Side-chain swaps in a nanobody against a Lentzea helix-turn-helix protein

The starting design was a nanobody (VHH) that sat against a helix-turn-helix domain-containing protein from Lentzea, using all three CDR loops and part of its framework. All structures and outcomes here are model predictions, untested by experiment.

Target sequence, possibly one domain of the protein: MPLSEDNSPFEMARRATRKAEFTRALKQLLKESELSLKQLAEKAGSELPRTTAHNLVTKQFPKREGQLRAFLTGCGVSTEDITRWVKEWQRLLFNEQQADSPDASA

Starting nanobody: QVQLQESGGGLVQAGGSLRLSCAASGTFSILDLMGWYRQAPGKERELVAGISDYGSPYYADSVKSRFTISRDNAKNTVYLQMNSLKPEDTAVYYCAAWDVDNDDRWYWGQGTQVTVSS

Modelled complex:
């Protein structure tokens, strides 16, 4: 019998190896929070305008840690769990650069 | 454009310490991420440590507890304090920075050699 948490939004983020998979995790988190994008933006404040929130669940990996934190806070994620999400965000950004040689990038 | 200048590398005995610095200059408001990668001969480049403008550090498992990353946003400088150095830490260390507001690009320094003798 598989573990019941295999499809949780955080487990999707933890397992992600590509940025698009992380975007799907955020989309699932918003879906489970049962908030509209307008409601999320109202809860998240000025760091996360409605258009930015839309982009984070459709096409754009979070570019700033503050935007990610605002999204997660608006969805009701605890401060402790936000730290775990931020670590996975950092993993994807920093590990992407391990694949590129400085010589090839220059 | 962002230029990164590393300093602080050199030759040190195993068990010793070094502090790397990387100063950013050029046209930017804030660098969203800064960090250090390293590449040893015959190996792929690997992350050592990174830090966001929020101050959130991220470390590779191989250096956790021995290395400390920090940044001074007023000076646009990132630091890597390397303690308890091992010969396996021998590599060229590259500073990297990500500037979302400048074409969403990663910028790289030229590298600084760290050599840890046994």
């Amino acid at each position: 019998m598989p573990l019941s948490e295999d499809n949780s939004p955080f487990e999707m983020a933890r397992r992600a190896t590509r940025k698009a998979e992380f975007t799907r995790a955020l989309k699932q988190l918003l879906k489970e929070s049962e908030l509209s994008l307008k409601q999320l933006a109202e809860k998240a404040g000025s760091e996360l305008p409605r258009t930015t929130a839309h982009n984070l669940v459709t096409k754009q990996f979070p570019k700033r840690e503050g935007q990610l934190r605002a999204f997660l806070t608006g969805c009701g994620v605890s401060t402790e769990d936000i730290t775990r999400w931020v670590k996975e965000w950092q993993r994807l950004l920093f590990n992407e650069q391990q694949a590129d040689s400085p010589d090839a990038s220059a | 454009q962002v230029q990164l200048q590393e300093s602080g590398g050199g030759l040190v005995q195993a068990g010793g310490s070094l502090r790397l610095s990387c100063a950013a200059s050029g046209t930017f408001s804030i660098l969203d991420l800064m960090g250090w990668y390293r590449q040893a001969p015959g190996k792929e480049r690997e992350l050592v440590a990174g830090i966001s403008d929020y101050g959130s550090p991220y470390y590779a498992d191989s250096v956790k507890s021995r290395f400390t990353i920090s940044r001074d946003n007023a000076k646009n400088t990132v630091y890597l304090q390397m303690n308890s150095l091992k010969p396996e830490d021998t590599a060229v260390y590259y500073c990297a920075a990500w500037d979302v507001d400048n074409d969403d690009r990663w910028y790289w320094g030229q590298g600084t050699q760290v050599t840890v003798s046994s």

Numbering runs sequentially along each chain, not by an antibody scheme. The binder's L33, Y37, L47, Y58, W98 and W106 gathered around a hydrophobic helical patch formed by the target's W89, L93 and F94. Beside it lay a charged stretch of the target, where K63 and R64 paired with the binder's D104 and D32, and E65 took hydrogen bonds from the binder's S52 and S56. Each design was made from, and compared with, the best design so far.

Design 1. D32T in CDR1 replaced the aspartate paired with target R64, and Y54L in CDR2 replaced a tyrosine lying on target E65, G66 and R69. The design ranked better than the start, and both swaps were kept. T32 packed on the target's W89, while L54 touched only E65. The salt bridge and the broad aromatic contact were apparently dispensable, though neither swap could be credited alone.

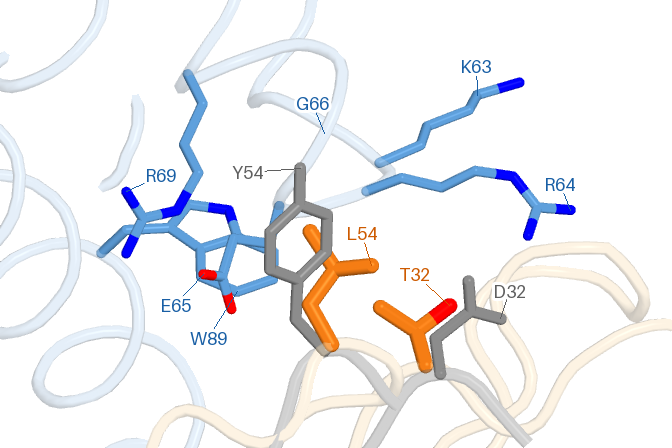
D32T and Y54L near target K63, R64, E65, G66, R69 and W89, with old side chains gray, new ones orange and target residues blue. Dashes in these pictures mark polar contacts in a single prediction; the text goes by what most predictions agree on, which may be fewer bonds.

Design 2. S52G removed the CDR2 hydroxyl that hydrogen-bonded to target E65. By the model, this nanobody was less likely to bind, and the swap was dropped. G52 only grazed the target's E65 and Q90. Binder S56 gained a hydrogen bond to target R69, but binder D53 now sat near E65. Losing a donor and bringing like charges together probably both hurt.

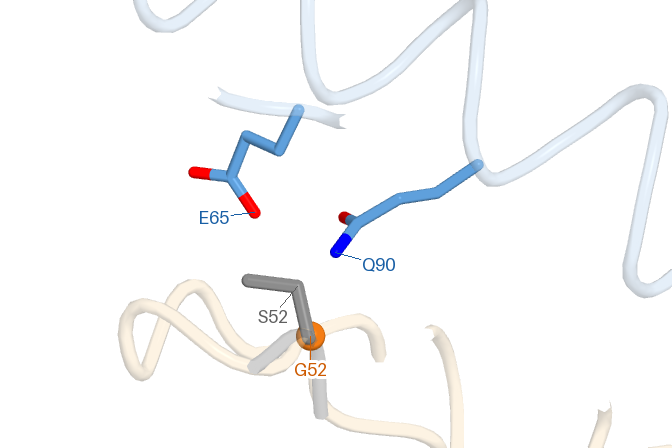
S52G beside target E65 and Q90.

Design 3. S52T added a methyl group to that same serine, and V100L lengthened a CDR3 side chain resting on target K63. The ranking hardly moved, so neither was kept. T52 preserved the bond to the target's E65 and packed on E65, W89 and Q90, while L100 stayed on K63. Binder T32 shifted from W89 toward K63 and R64, and binder Y37 lost its packing on F94, so gains and losses may have cancelled.

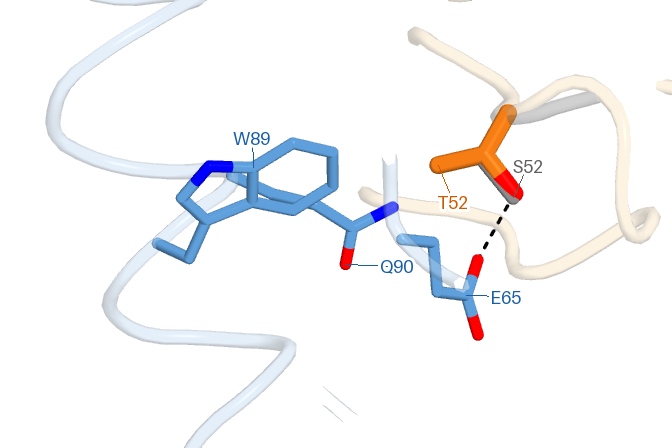
S52T with target E65, W89 and Q90.

Design 4. S52T was paired with D53E, at a CDR2 aspartate with no steady target contact. This scored level with the best design so far and was set aside. T52 again held the target's E65, and the longer E53 packed on R64 and E65 and hydrogen-bonded to the backbone of E65 and G66. Binder T32 and L33 came off W89, and Y37 stopped packing on F94, perhaps offsetting those additions.

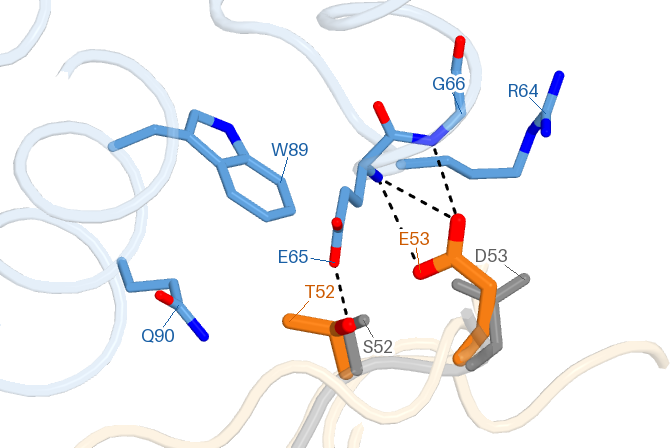
S52T and D53E with target R64, E65, G66, W89 and Q90.

Design 5. L33K put a charge where CDR1 packed on target W89, L93 and F94. With it came G50N, at a glancing contact with F94, and L54I, at a contact with E65. The design ranked far worse and was discarded. The model could not place it with confidence, so no new contacts could be read. Polar groups against the hydrophobic patch were a plausible cause, but the swaps were not separated.

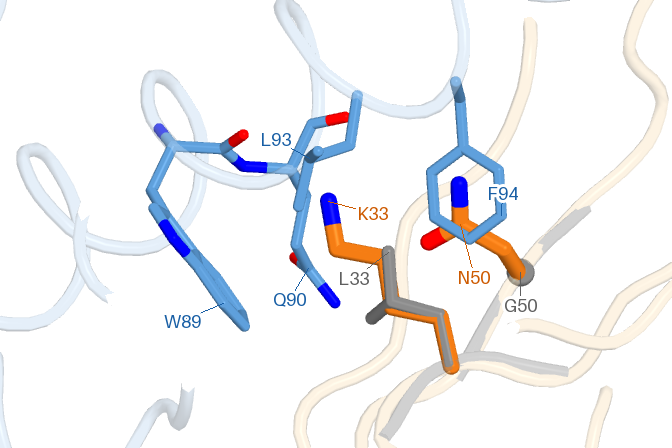
L33K and G50N, laid onto the earlier design's pose, near target W89, Q90, L93 and F94.

Design 6. In CDR1, S29W enlarged a residue with no lasting target contact, and I30E charged one that brushed target R64. The pair was predicted to destabilize the complex and was not kept. E30 formed a salt bridge with R64, W29 found no partner, and binder T32 moved from the target's W89 to K63 and R64. An exposed tryptophan or a disturbed loop may have outweighed the new ion pair.

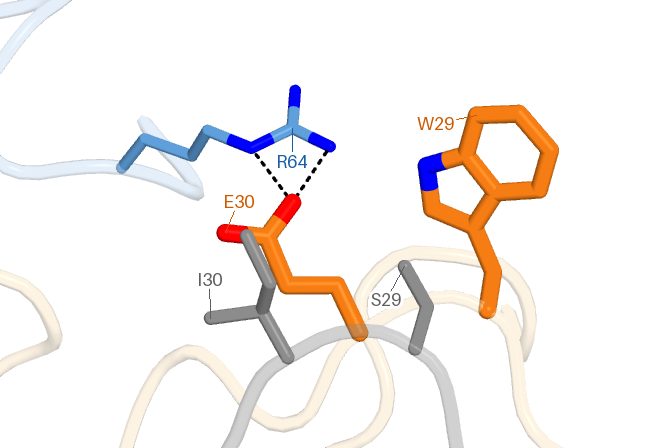
S29W and I30E, with target R64.

Design 7. P57I replaced a CDR2 proline that made only faint contact with target Q90. It scored below the best design so far, and proline stayed. I57 touched Q90 just as lightly, so the contacts did not explain the loss.

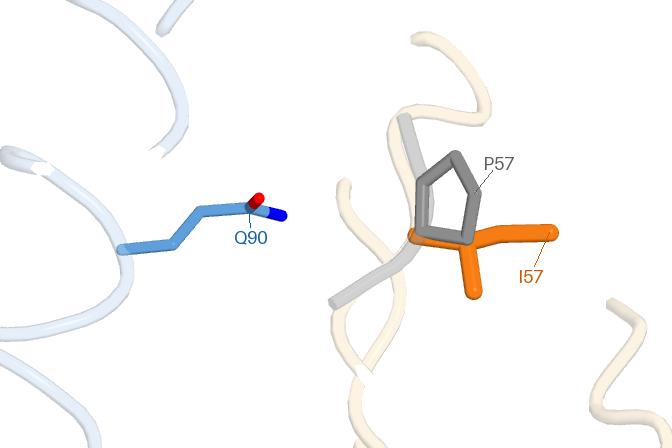
P57I near target Q90.

Design 8. L33Y set an aromatic ring in place of the leucine on target W89, L93 and F94. The model rated it less likely to bind, and it was dropped. Y33 kept those contacts and reached the target's K63, hydrogen-bonding to its backbone. However, binder T32 lost W89 and binder W108 lost Q97, suggesting that the ring crowded its neighbors out of place.

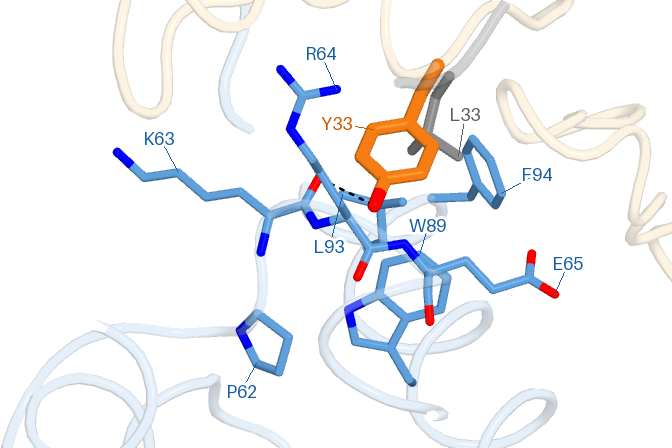
L33Y among target K63, W89, L93 and F94.

Design 9. Three CDR2 swaps came together: D53P at a residue without steady contact, P57S at the edge of target Q90, and Y58L at the tyrosine spanning target K87, Q90, R91 and F94. The result ranked worse, and none was kept. P53 skimmed the target's E65, and the S57 backbone bonded to K87. L58 reached only Q90 and R91, and binder S56 exchanged its bond to E65 for one to Q90. Poorer cover of F94 and a looser hold on E65 were possible causes.

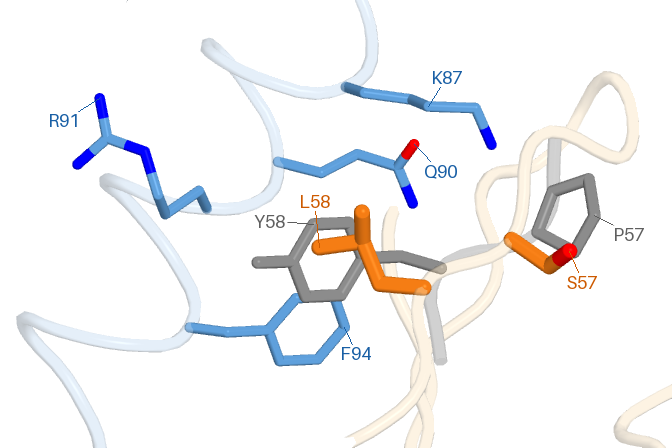
Y58L and P57S with target K87, Q90, R91 and F94.

Design 10. D53E returned, joined in CDR3 by W98R, at a tryptophan packed on target L93, and R105Q, at a residue with no steady contact. The combination was predicted to stabilize the complex, and all three were carried forward. R98 formed a salt bridge with the target's E96, despite lying near K19. E53 packed on R64 and E65 and bonded to the backbone of E65 and G66, while Q105 remained free. The polar contacts on either side of the hydrophobic patch may have helped, but no swap was isolated.

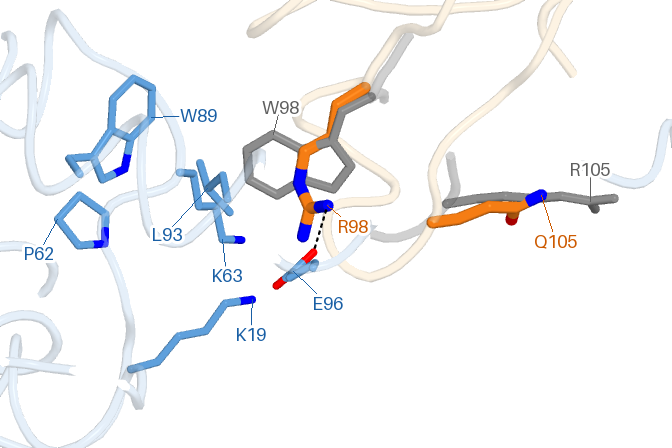
W98R and R105Q, with target K19, K63, W89, L93 and E96.

Design 11. S56D replaced a serine hydrogen-bonded to target E65, and P57K replaced the proline near target Q90. This scored below design 10 and was abandoned. D56 kept the backbone bond to the target's Q90, packed on V86 and paired with R69, but it also put a negative charge against E65. K57 added little. Trading a donor for repulsion probably cost more than the salt bridge returned.

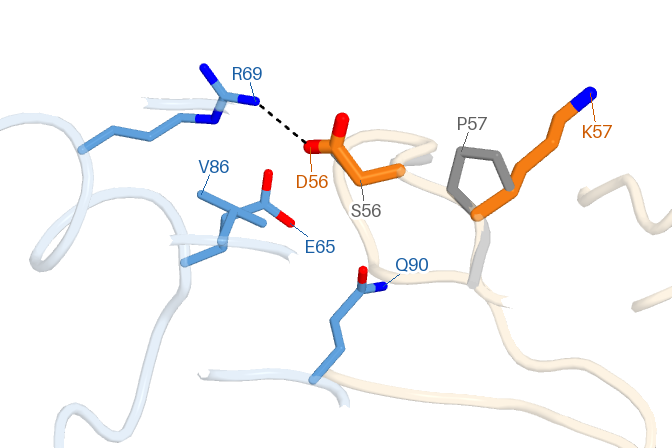
S56D and P57K with target E65, R69, V86 and Q90.

Design 12. L33I altered the branching of the leucine on the hydrophobic patch, L54Y restored tyrosine beside target E65, and S56A removed a hydroxyl bonded to E65. By the model, binding became much less likely, and the set was dropped. I33 kept the leucine's partners, and Y54 lay on the target's E65, G66 and R69. A56 retained only its backbone bond to Q90, and binder E53 came off R64. A disrupted network around E65 may have contributed, though the blame could not be divided.

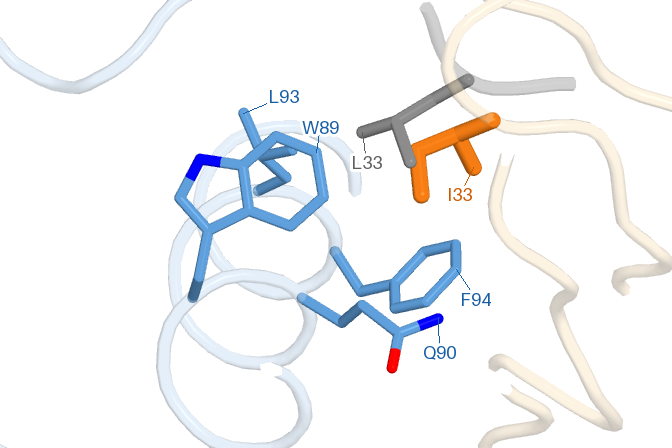
L33I against target W89, Q90, L93 and F94.

Design 13. V100A trimmed the CDR3 valine resting on target K63. The design ranked about the same, and valine was retained. A100 scarcely reached K63, while binder Y37 and L47 regained contacts with target Q98. Given the similar result with leucine in design 3, this position seemed to contribute little.

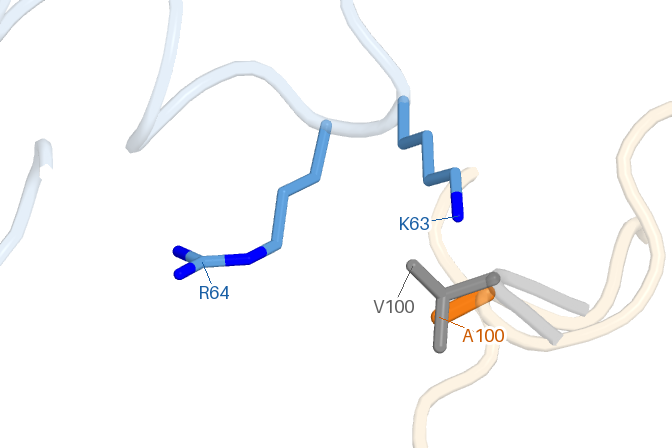
V100A near target K63 and R64.

Design 14. L33R, made alone, replaced the leucine on target W89, L93 and F94. It was predicted to destabilize the complex greatly and was not kept. R33 still packed on the target's L93 and F94, but lost W89 and approached K19. A long cationic side chain probably suited neither the cramped hydrophobic site nor the nearby lysine.

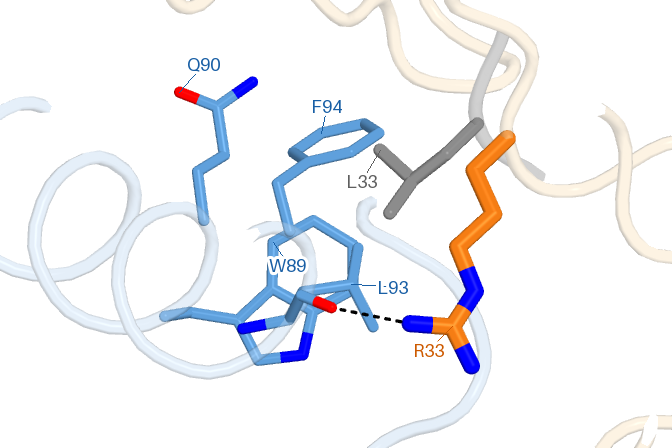
L33R with target W89, Q90, L93 and F94.

Design 15. L33Y on the hydrophobic patch and L54Y beside target E65 were combined with Y58K, at the ring covering target K87, Q90, R91 and F94. The design scored far below the best so far and was discarded. Y33 stayed on the patch and bonded to the target's Q90, Y54 touched E65 and R69, and K58 held only Q90 and F94. Binder Y37 lost its bond to the F94 backbone. Crowding at 33 and a lysine on a basic stretch of helix may both have counted.

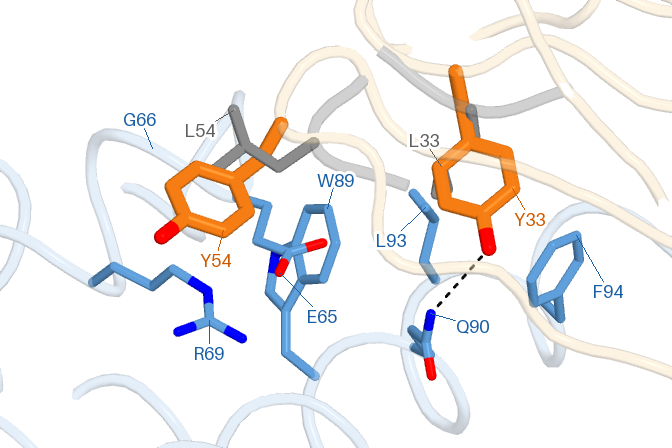
L33Y and L54Y with target E65, R69, W89, Q90, L93 and F94.

Design 16. P57A put a small residue in place of the proline bordering target Q90. The predicted stability of the complex was essentially unchanged, and the swap was not adopted. A57 also made only slight contact with Q90. The proline ring itself therefore seemed unnecessary, although the bulkier isoleucine had fared worse.

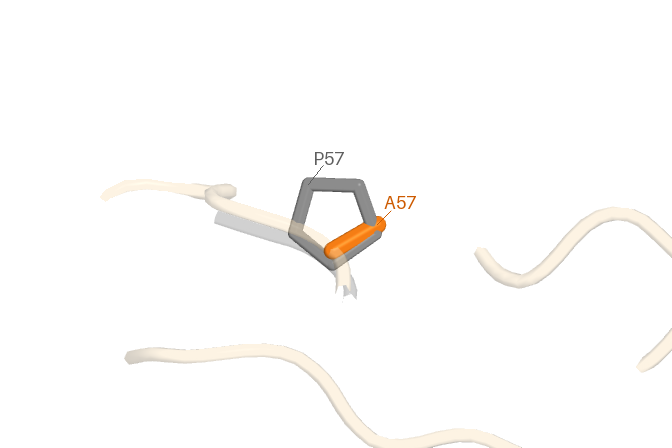
P57A, with no target residue close enough to be drawn.

Design 17. S52I removed a hydroxyl bonded to target E65, Y58T shortened the tyrosine along the target helix, and W106S removed a CDR3 ring packed on target L93, F94 and Q97. The design ranked far worse, and none was kept. The pose shifted: I52 left the target's E65 for W89, Q90, L93 and F94, T58 touched only F94, and S106 held only Q97. Losing a polar anchor along with both rings probably let the nanobody slide.

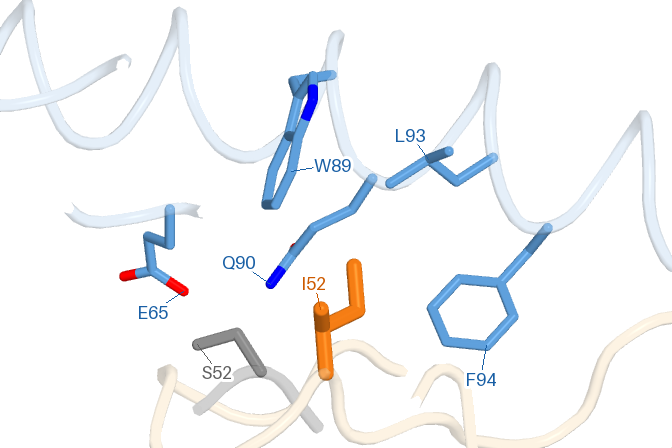
S52I with target E65, W89, Q90, L93 and F94.

Design 18. L33A cut the leucine on target W89, L93 and F94 back to a methyl group. The model judged this nanobody more likely to bind, and it became the best design so far. A33 touched only the target's F94, but binder S52 now packed on W89 and binder D103 formed a salt bridge with K63. Less bulk may have let the surrounding loops settle closer, consistent with the losses from tyrosine and arginine here.

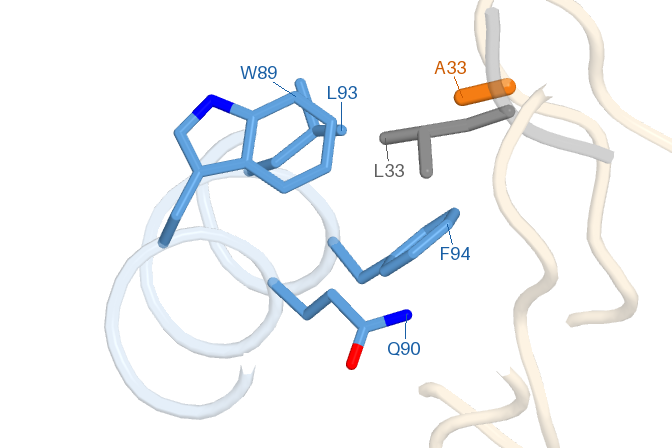
L33A facing target W89, Q90, L93 and F94.

Design 19. L54N made the leucine on target E65 polar, and P57M lengthened the residue near target Q90. The pair scored below design 18 and was dropped. N54 and M57 made much the same contacts as their predecessors, but binder E53 lost its packing on the target's R64 and its bond to the E65 backbone, and binder T32 no longer packed on K63. The loss may thus have been indirect.

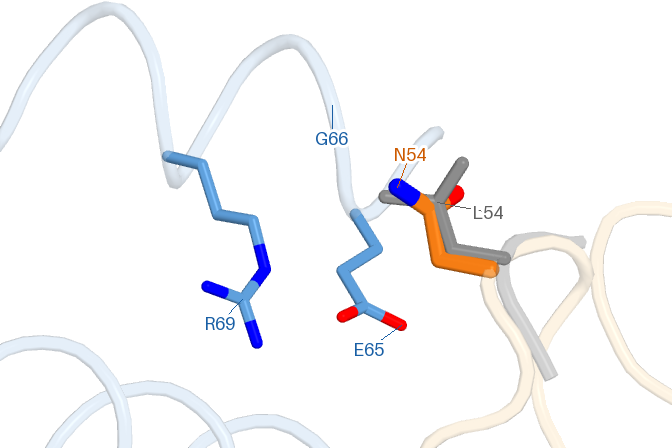
L54N with target E65, G66 and R69.

Design 18 was the best overall. It carried D32T, L33A, D53E, Y54L, W98R and R105Q, ranked far better than the start, and had a confidently predicted interface.

Final nanobody: QVQLQESGGGLVQAGGSLRLSCAASGTFSILTAMGWYRQAPGKERELVAGISELGSPYYADSVKSRFTISRDNAKNTVYLQMNSLKPEDTAVYYCAARDVDNDDQWYWGQGTQVTVSS

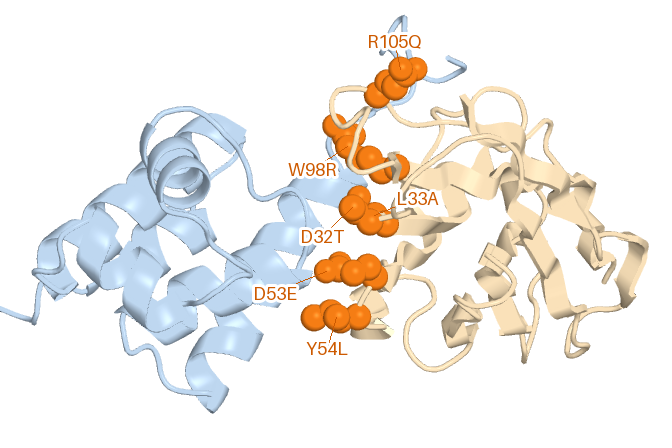
The final complex, with the target pale blue, the binder pale orange and the side chains that differ from the start as orange spheres.

For this target, the predictions favored covering the helix around L93 and F94 without crowding it. The binder's Y58 and W106 supplied aromatic surface, L47 packed on F94, and Y37 bonded to its backbone. Designs that replaced Y58 or W106 all lost ground, though always with other swaps present. The clearest single-swap evidence was at binder position 33, where alanine beat leucine, and tyrosine and especially arginine did worse.

At the target's E65, the predictions favored small hydroxyl donors at binder positions 52 and 56, with threonine apparently tolerated at 52. The best design also had E53 reaching the target's R64 and the E65–G66 backbone, L54 on E65, T32 and D103 at K63, and R98 paired with E96. Of these, T32, E53, L54 and R98 were supported only in combination. Binder position 100 seemed tolerant, and 57 did best with proline or alanine.

The predictions argued against bulk or positive charge at binder position 33, against removing the hydroxyls aimed at target E65, and, less firmly, against an acid at 56. Extra contacts alone were a poor guide, since several designs gained a salt bridge or hydrogen bond and still ranked worse.